User: What is the target?

Expert: It is a putative MerR family transcriptional regulator from Actinomycetota, possibly just one domain of it.

User: Here is the target sequence: MSDLKPCIHTLPAWTAAGIRAVVPMSELPTVFPETFDKVARLVTAAGGMVVGPAYARYFGMPTDVVDMEIGFGIAAPVESEELVVTAHPTRRAVIATHIGPYDTLAESYEKLMPWLESQDLDLDDSMFEFYDTGPEVPPADTVTRLVFPLD

And here is the starting design, a 93-residue minibinder: RRRIEEGRRVRVYYANGDGEEEEIEIESEEEIVVDEDGEEVLIEAENEIRVNGRLVMELSQRVPQPNAEKAKQYIALRRRMLFWAALAILKRQ

Co-folded model of the target and the binder:
Amino acid sequence: MSDLKPCIHTLPAWTAAGIRAVVPMSELPTVFPETFDKVARLVTAAGGMVVGPAYARYFGMPTDVVDMEIGFGIAAPVESEELVVTAHPTRRAVIATHIGPYDTLAESYEKLMPWLESQDLDLDDSMFEFYDTGPEVPPADTVTRLVFPLD
Amino acid sequence: RRRIEEGRRVRVYYANGDGEEEEIEIESEEEIVVDEDGEEVLIEAENEIRVNGRLVMELSQRVPQPNAEKAKQYIALRRRMLFWAALAILKRQ
Repeated sequence: MSDLKPCIHTLPAWTAAGIRAVVPMSELPTVFPETFDKVARLVTAAGGMVVGPAYARYFGMPTDVVDMEIGFGIAAPVESEELVVTAHPTRRAVIATHIGPYDTLAESYEKLMPWLESQDLDLDDSMFEFYDTGPEVPPADTVTRLVFPLD
Repeated sequence: RRRIEEGRRVRVYYANGDGEEEEIEIESEEEIVVDEDGEEVLIEAENEIRVNGRLVMELSQRVPQPNAEKAKQYIALRRRMLFWAALAILKRQ
């Protein structure tokens, strides 16, 4: 099923538009779809264009509340009072690719844990999930990248 | 030998895809054992995720680390990974 192949890669520069919030863990199933829809609307209303993958970024140590940002890659920066727009520079990161249904993603984190533990890396205190495939793709072919920027 | 012990239990109730309430429980227990001159550091870790009381993930490890600072970084990473796995379970819908 999953062929993670974690490796250090160079992420090219990209521009993100998202909404940052501290969200109760219990609300995540409704917050994700609602926030993706809101970000897409706000980008379009600001004259921008969604071009990159959907993403979630998790900051720090989660508890029963999660400090996170949900959004999309965009073609060029936009101005909006409600969006956090970030120009991400080229950056080294550990990237592990999950291919398969989202309900098996936890197994990929479980497998990745000992690999990361075996490395002597200084990781950023945030990480990204990039949802590289759209809903038109069958679940078995869904691609999610787990991305851990290096300090 | 000195022992630095940390334990956590987080329990979250949420509505699944069928609208029924589910419970996810995340339990982590880590100990850092440091010898008296601070040169040997060992982590003893036990991590579990349960859904409606059923165990869905369990990790137990004893891991040497070069120093206490690295051991704390290791525990922080492990806890984040455990929570990200739990979020993935919760987000299945």

What is the site like?

Expert: It spans target helices, strands and loops, mixing hydrophobic residues such as M25, Y109 and M113 with acidic ones such as E117 and D122. The binder meets it mainly through one helix. Every structure and effect described here comes from computational prediction, with nothing measured.

User: Take the starting design as the reference, meaning the best so far. What do the binder substitutions R79L, L87R and I89D do together?

Expert: They are predicted to destabilize the complex greatly, leaving no reliable pose. In the reference, these helix positions touch the target's M61 (R79), its M25, L28, Y58 and V66 (L87), and its A106 (I89). Putting charges into hydrophobic contacts is a plausible cause, though no substitution is isolated.

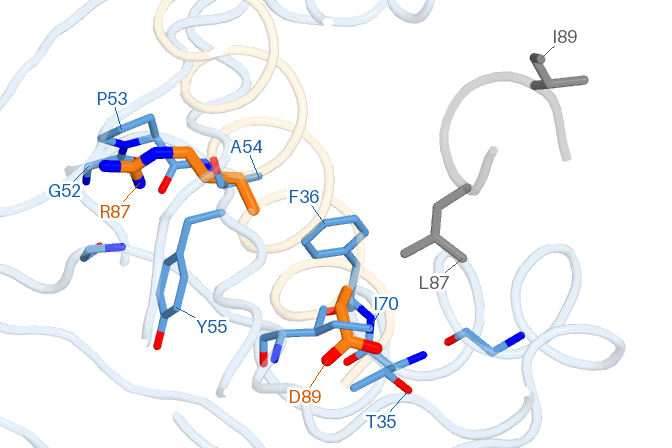
L87R and I89D on the reference pose near target V31, F36 and Y55, with old side chains gray, new ones orange and target residues blue. In every panel, a dashed line is a polar contact in that particular model; a bond that most other predictions lack is treated as absent in the text.

User: What about A76P, L87R and R92L?

Expert: This mutant also comes out far behind in the prediction, with no dependable placement. A76 only grazes target M61, but proline may kink the binder's helix. L87R again charges a hydrophobic position, and R92L replaces a loop residue that touches target D103.

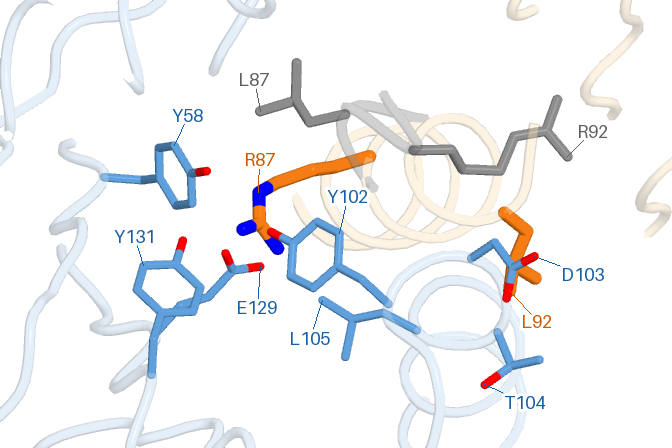
L87R and R92L on the reference pose, with target Y58, Y102 and D103.

User: And R92A alone?

Expert: Predicted binding is much weaker, and the pose becomes uncertain. Alanine removes the long side chain that rests on target D103, but that contact hardly explains so large an effect.

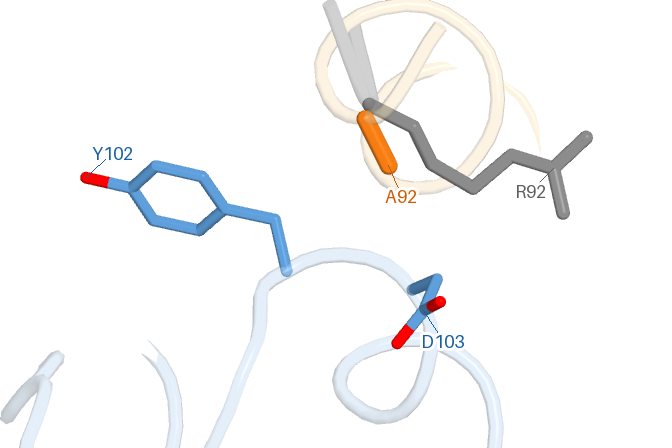
R92A beside target Y102 and D103.

User: How do L77D, A88G and I89L fare?

Expert: The mutant underperforms in silico and docks differently. Helix position 77 leaves the target's L116 and L123 for L28, position 88 loses L105 and A106, and position 89 moves from A106 to M61. Aspartate suits a leucine patch poorly and glycine can loosen a helix, so either may contribute.

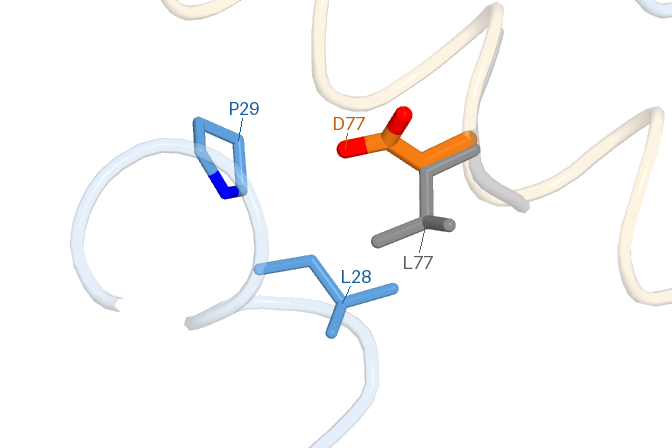
L77D with target L28 and P29, the old binder laid onto the mutant's pose.

User: What happens with V12L, M57R and L90F?

Expert: Together they are predicted to be very harmful, and no clear pose emerges. The binder's strand residues V12 and M57 lie against target M25 and S26, and A106 and E110, respectively, while helix residue L90 covers M25 and P29. Larger side chains may crowd these contacts.

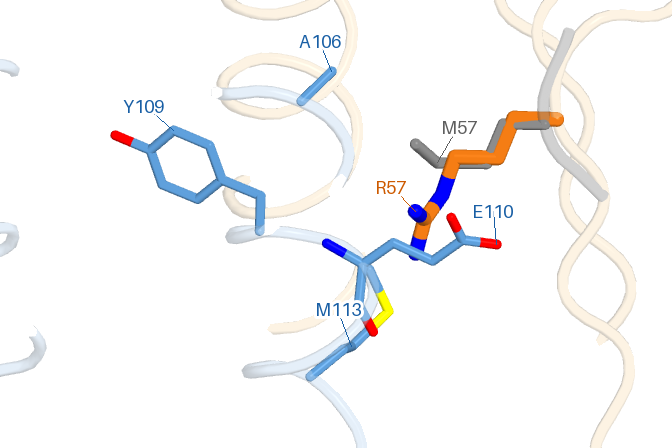
M57R on the reference pose, with target A106, Y109, E110 and M113.

User: And M81I, W84D and R92V?

Expert: This mutant falls far behind in the prediction, without a trustworthy pose. Binder M81 reaches the target's Y109, L112, M113, L116 and F148, and W84 sits among its Y58, Y109, M127 and F148. Aspartate in that aromatic pocket is a likely problem, although R92 and its contact with target D103 change too.

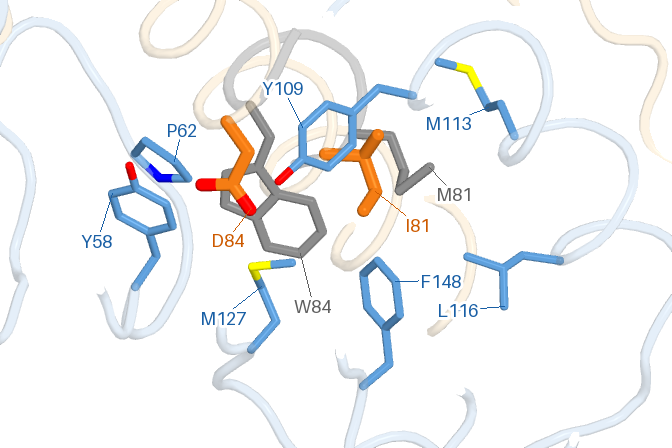
M81I and W84D on the reference pose, with target Y58, Y109, M113 and F148.

User: What do Q61H, R78L and F83Y do?

Expert: Predicted binding is weaker, in a different pose. Binder R78 gives up target M113 and a salt bridge with E117. Both L78 and the loop residue H61 now meet target M25, while position 83 leaves M25, P62 and T63 for A106, Y109, E110 and M113. Losing the salt bridge may help unseat the helix.

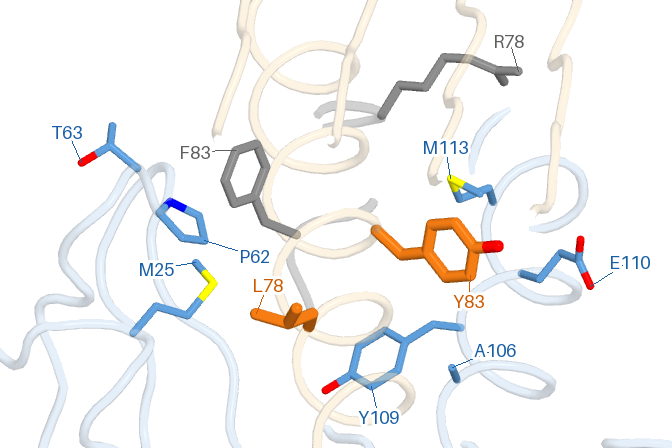
F83Y and R78L, with target M25, P62, Y109 and M113.

User: How does R92Y do alone?

Expert: It underperforms badly in silico, with no reliable placement. Tyrosine lacks the positive charge that arginine holds near target D103, but the contacts do not establish that as the cause.

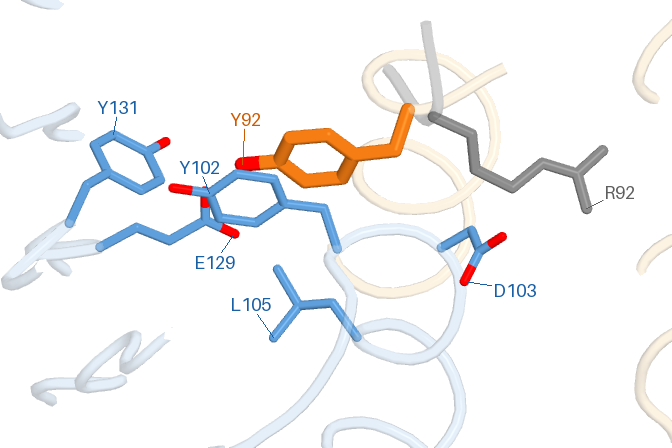
R92Y near target Y102, D103 and Y131.

User: And L90Y?

Expert: It is predicted to destabilize the complex severely, leaving the pose unresolved. Leucine lies against target M25 and P29, where a rigid ring with a hydroxyl is probably too bulky or too polar.

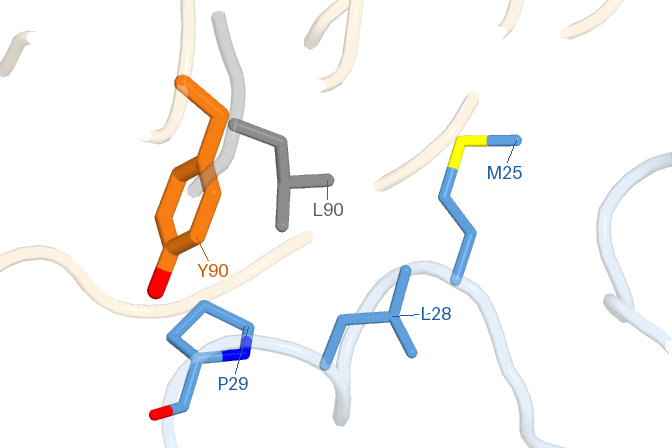
L90Y on the reference pose, with target M25, L28 and P29.

User: What about R8W, V10L and I89M?

Expert: Predicted binding is far weaker, with no convincing pose. On the binder's first strand, R8 has no lasting target contact and V10 touches target D64, while helix residue I89 touches A106. These modest contacts leave the drop unexplained.

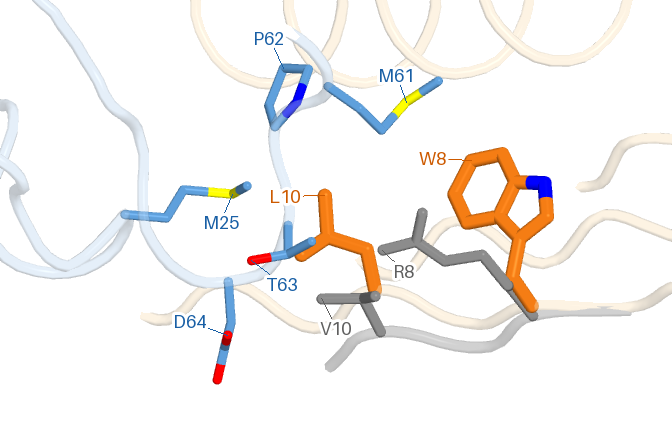
V10L and R8W on the reference pose, with target M25, T63 and D64.

User: What does W84Y do?

Expert: It is predicted to stabilize the complex, and this mutant becomes the reference. Tyrosine keeps tryptophan's contacts with the target's Y58, Y109, M127 and F148 and adds P62, while binder R80 gains target D125. The smaller ring may let the helix settle more closely while still filling the aromatic pocket.

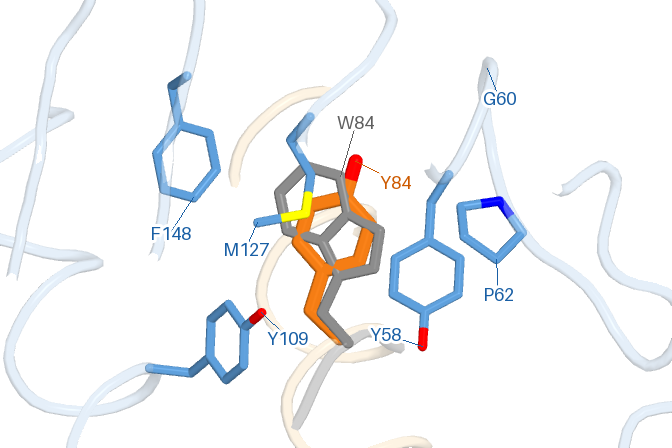
W84Y among target Y58, P62, Y109, M127 and F148.

User: With Y84 in place, how does L90A fare?

Expert: It comes out behind in the prediction. Alanine still touches target M25 but no longer reaches P29. Taken with L90Y, this suggests that the spot suits a medium-sized hydrophobic side chain.

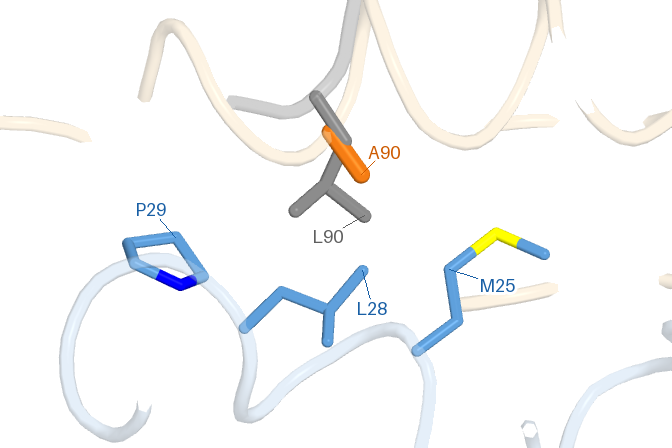
L90A beside target M25, L28 and P29.

User: And R80L, I89L and K91S?

Expert: The combination is predicted to be very harmful, and the pose is uncertain. Binder R80 touches target M61 and D125 and hydrogen-bonds to the D124 backbone. K91 lies on target F32, hydrogen-bonds to Y58 and Y131, and forms a salt bridge with E129. Losing these polar links probably matters more than the mild change at I89, next to target A106.

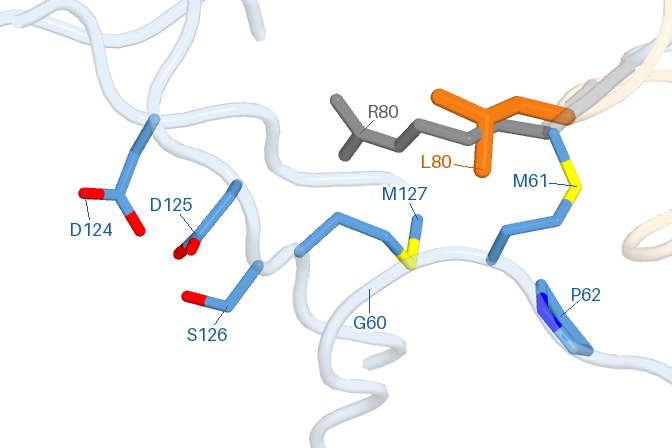
R80L with target M61, D124, D125 and S126.

User: What about M57L?

Expert: It is predicted to be harmless, scoring about level with the reference, which keeps M57. Leucine retains target E110 but loses A106, so that contact seems dispensable for this strand position.

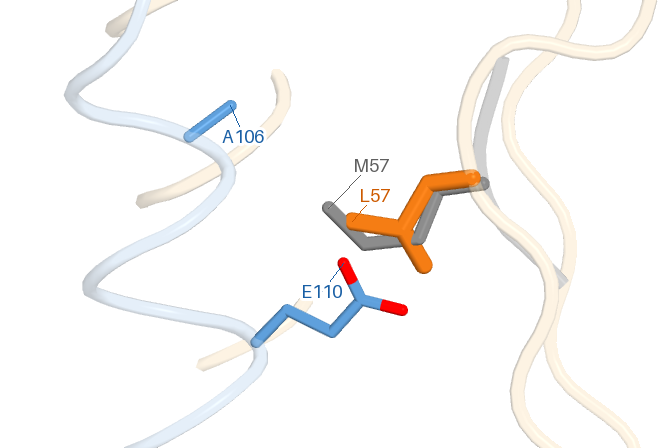
M57L beside target A106 and E110.

User: How do Q61H, L90Y and K91P fare?

Expert: This mutant greatly underperforms in silico and has no clear pose. Binder Q61 only brushes target E117, but L90Y, beside target M25 and P29, is already very harmful alone in the starting design's prediction. Proline also removes K91's polar links to target Y58, E129 and Y131 and may distort the helix end.

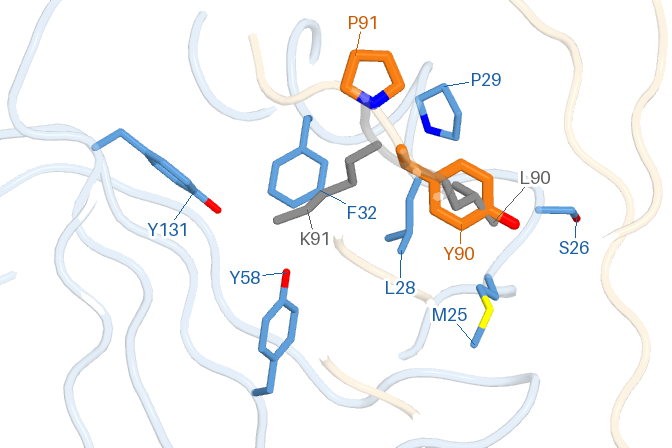
K91P and L90Y, with target M25, P29, F32, Y58 and Y131.

User: And V63N?

Expert: Predicted binding is weaker, and the pose shifts. This strand valine has no steady target contact, whereas asparagine touches target S26. Meanwhile, binder V10, K70 and R78 lose target D64, D120 and M113, respectively. Valine favors strands, so it may support the interface indirectly through the binder's fold.

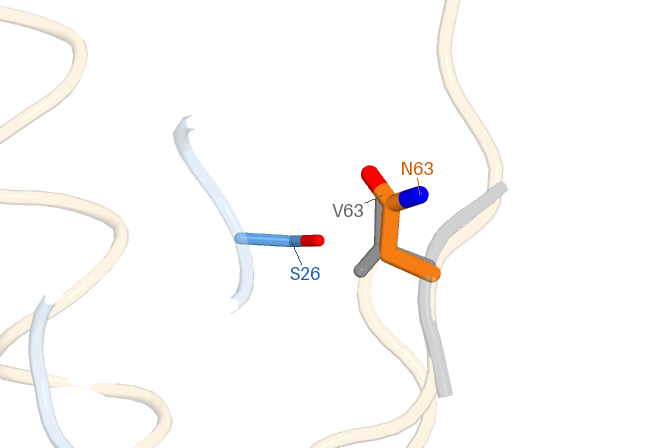
V63N with target S26, the old binder laid onto the mutant's pose.

User: What do Q73K, M81V and R92F do?

Expert: This mutant outperforms the reference in silico and replaces it. Where Q73 has no lasting contact, K73 forms a salt bridge with target D122 and a hydrogen bond to the L121 backbone. V81 keeps target Y109 and M113 but gives up L112, L116 and F148. F92 trades target D103 for the aromatic F32, Y102 and Y131.

Elsewhere, binder L77, A85 and Q93 gain target L123, Y109 and P29, respectively, while A88 loses A106 and K91 loses its hydrogen bond to Y131. No substitution can take the credit alone. Position 92 evidently can do without arginine, but the contrast with R92Y could reflect either the hydroxyl or the other substitutions.

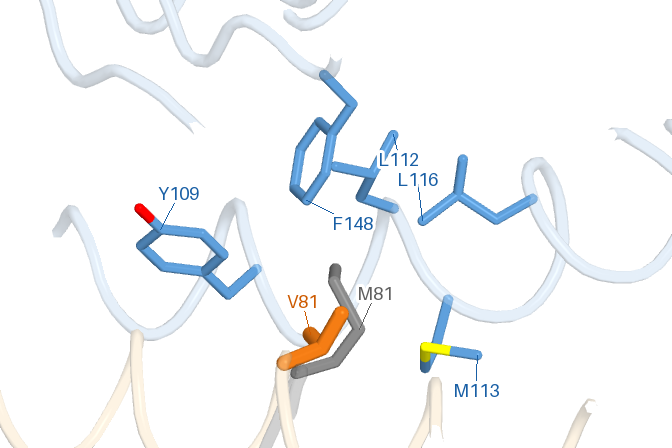
M81V with target Y109, L112, M113, L116 and F148.

User: Which design is best overall?

Expert: The one carrying Q73K, M81V, W84Y and R92F. It comes out far ahead of the start in the prediction, with a confidently modelled interface.

Its sequence is: RRRIEEGRRVRVYYANGDGEEEEIEIESEEEIVVDEDGEEVLIEAENEIRVNGRLVMELSQRVPQPNAEKAKKYIALRRRVLFYAALAILKFQ

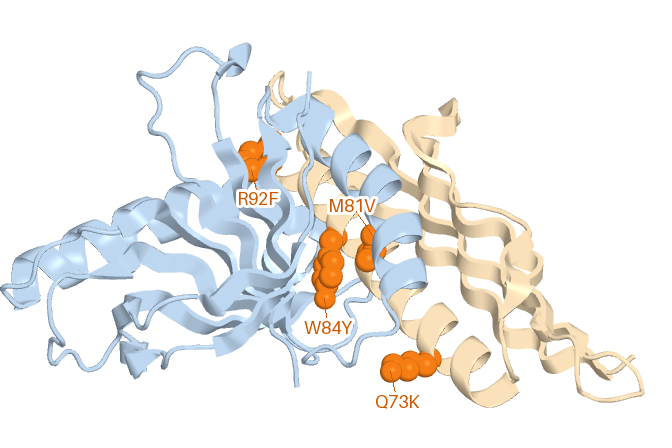
The whole final complex, with the target pale blue, the binder pale orange and the side chains that differ from the start as orange spheres.

User: So what does this target want from a binder?

Expert: The predictions favor a helix with a hydrophobic face. Binder position 84 takes an aromatic, tyrosine rather than tryptophan, among the target's Y58, Y109 and F148. F83, L87 and a medium-sized L90 cover the patch around target M25, while L77 and V81 meet M113.

Basic side chains border that face, with binder K70, K73 and R80 along the target's acidic loop from D120 to D125, and K91 at E129. F92 against the target's aromatics fits the best design, though its benefit, like those of K73 and V81, is not isolated.

The predictions disfavor tyrosine or alanine at binder position 90 or, in the starting design, at 92, as well as asparagine at 63. Less certainly, since the evidence comes from combined substitutions, they argue against charges at 77, 84 and 87, proline in the helix, and removing R80 or K91.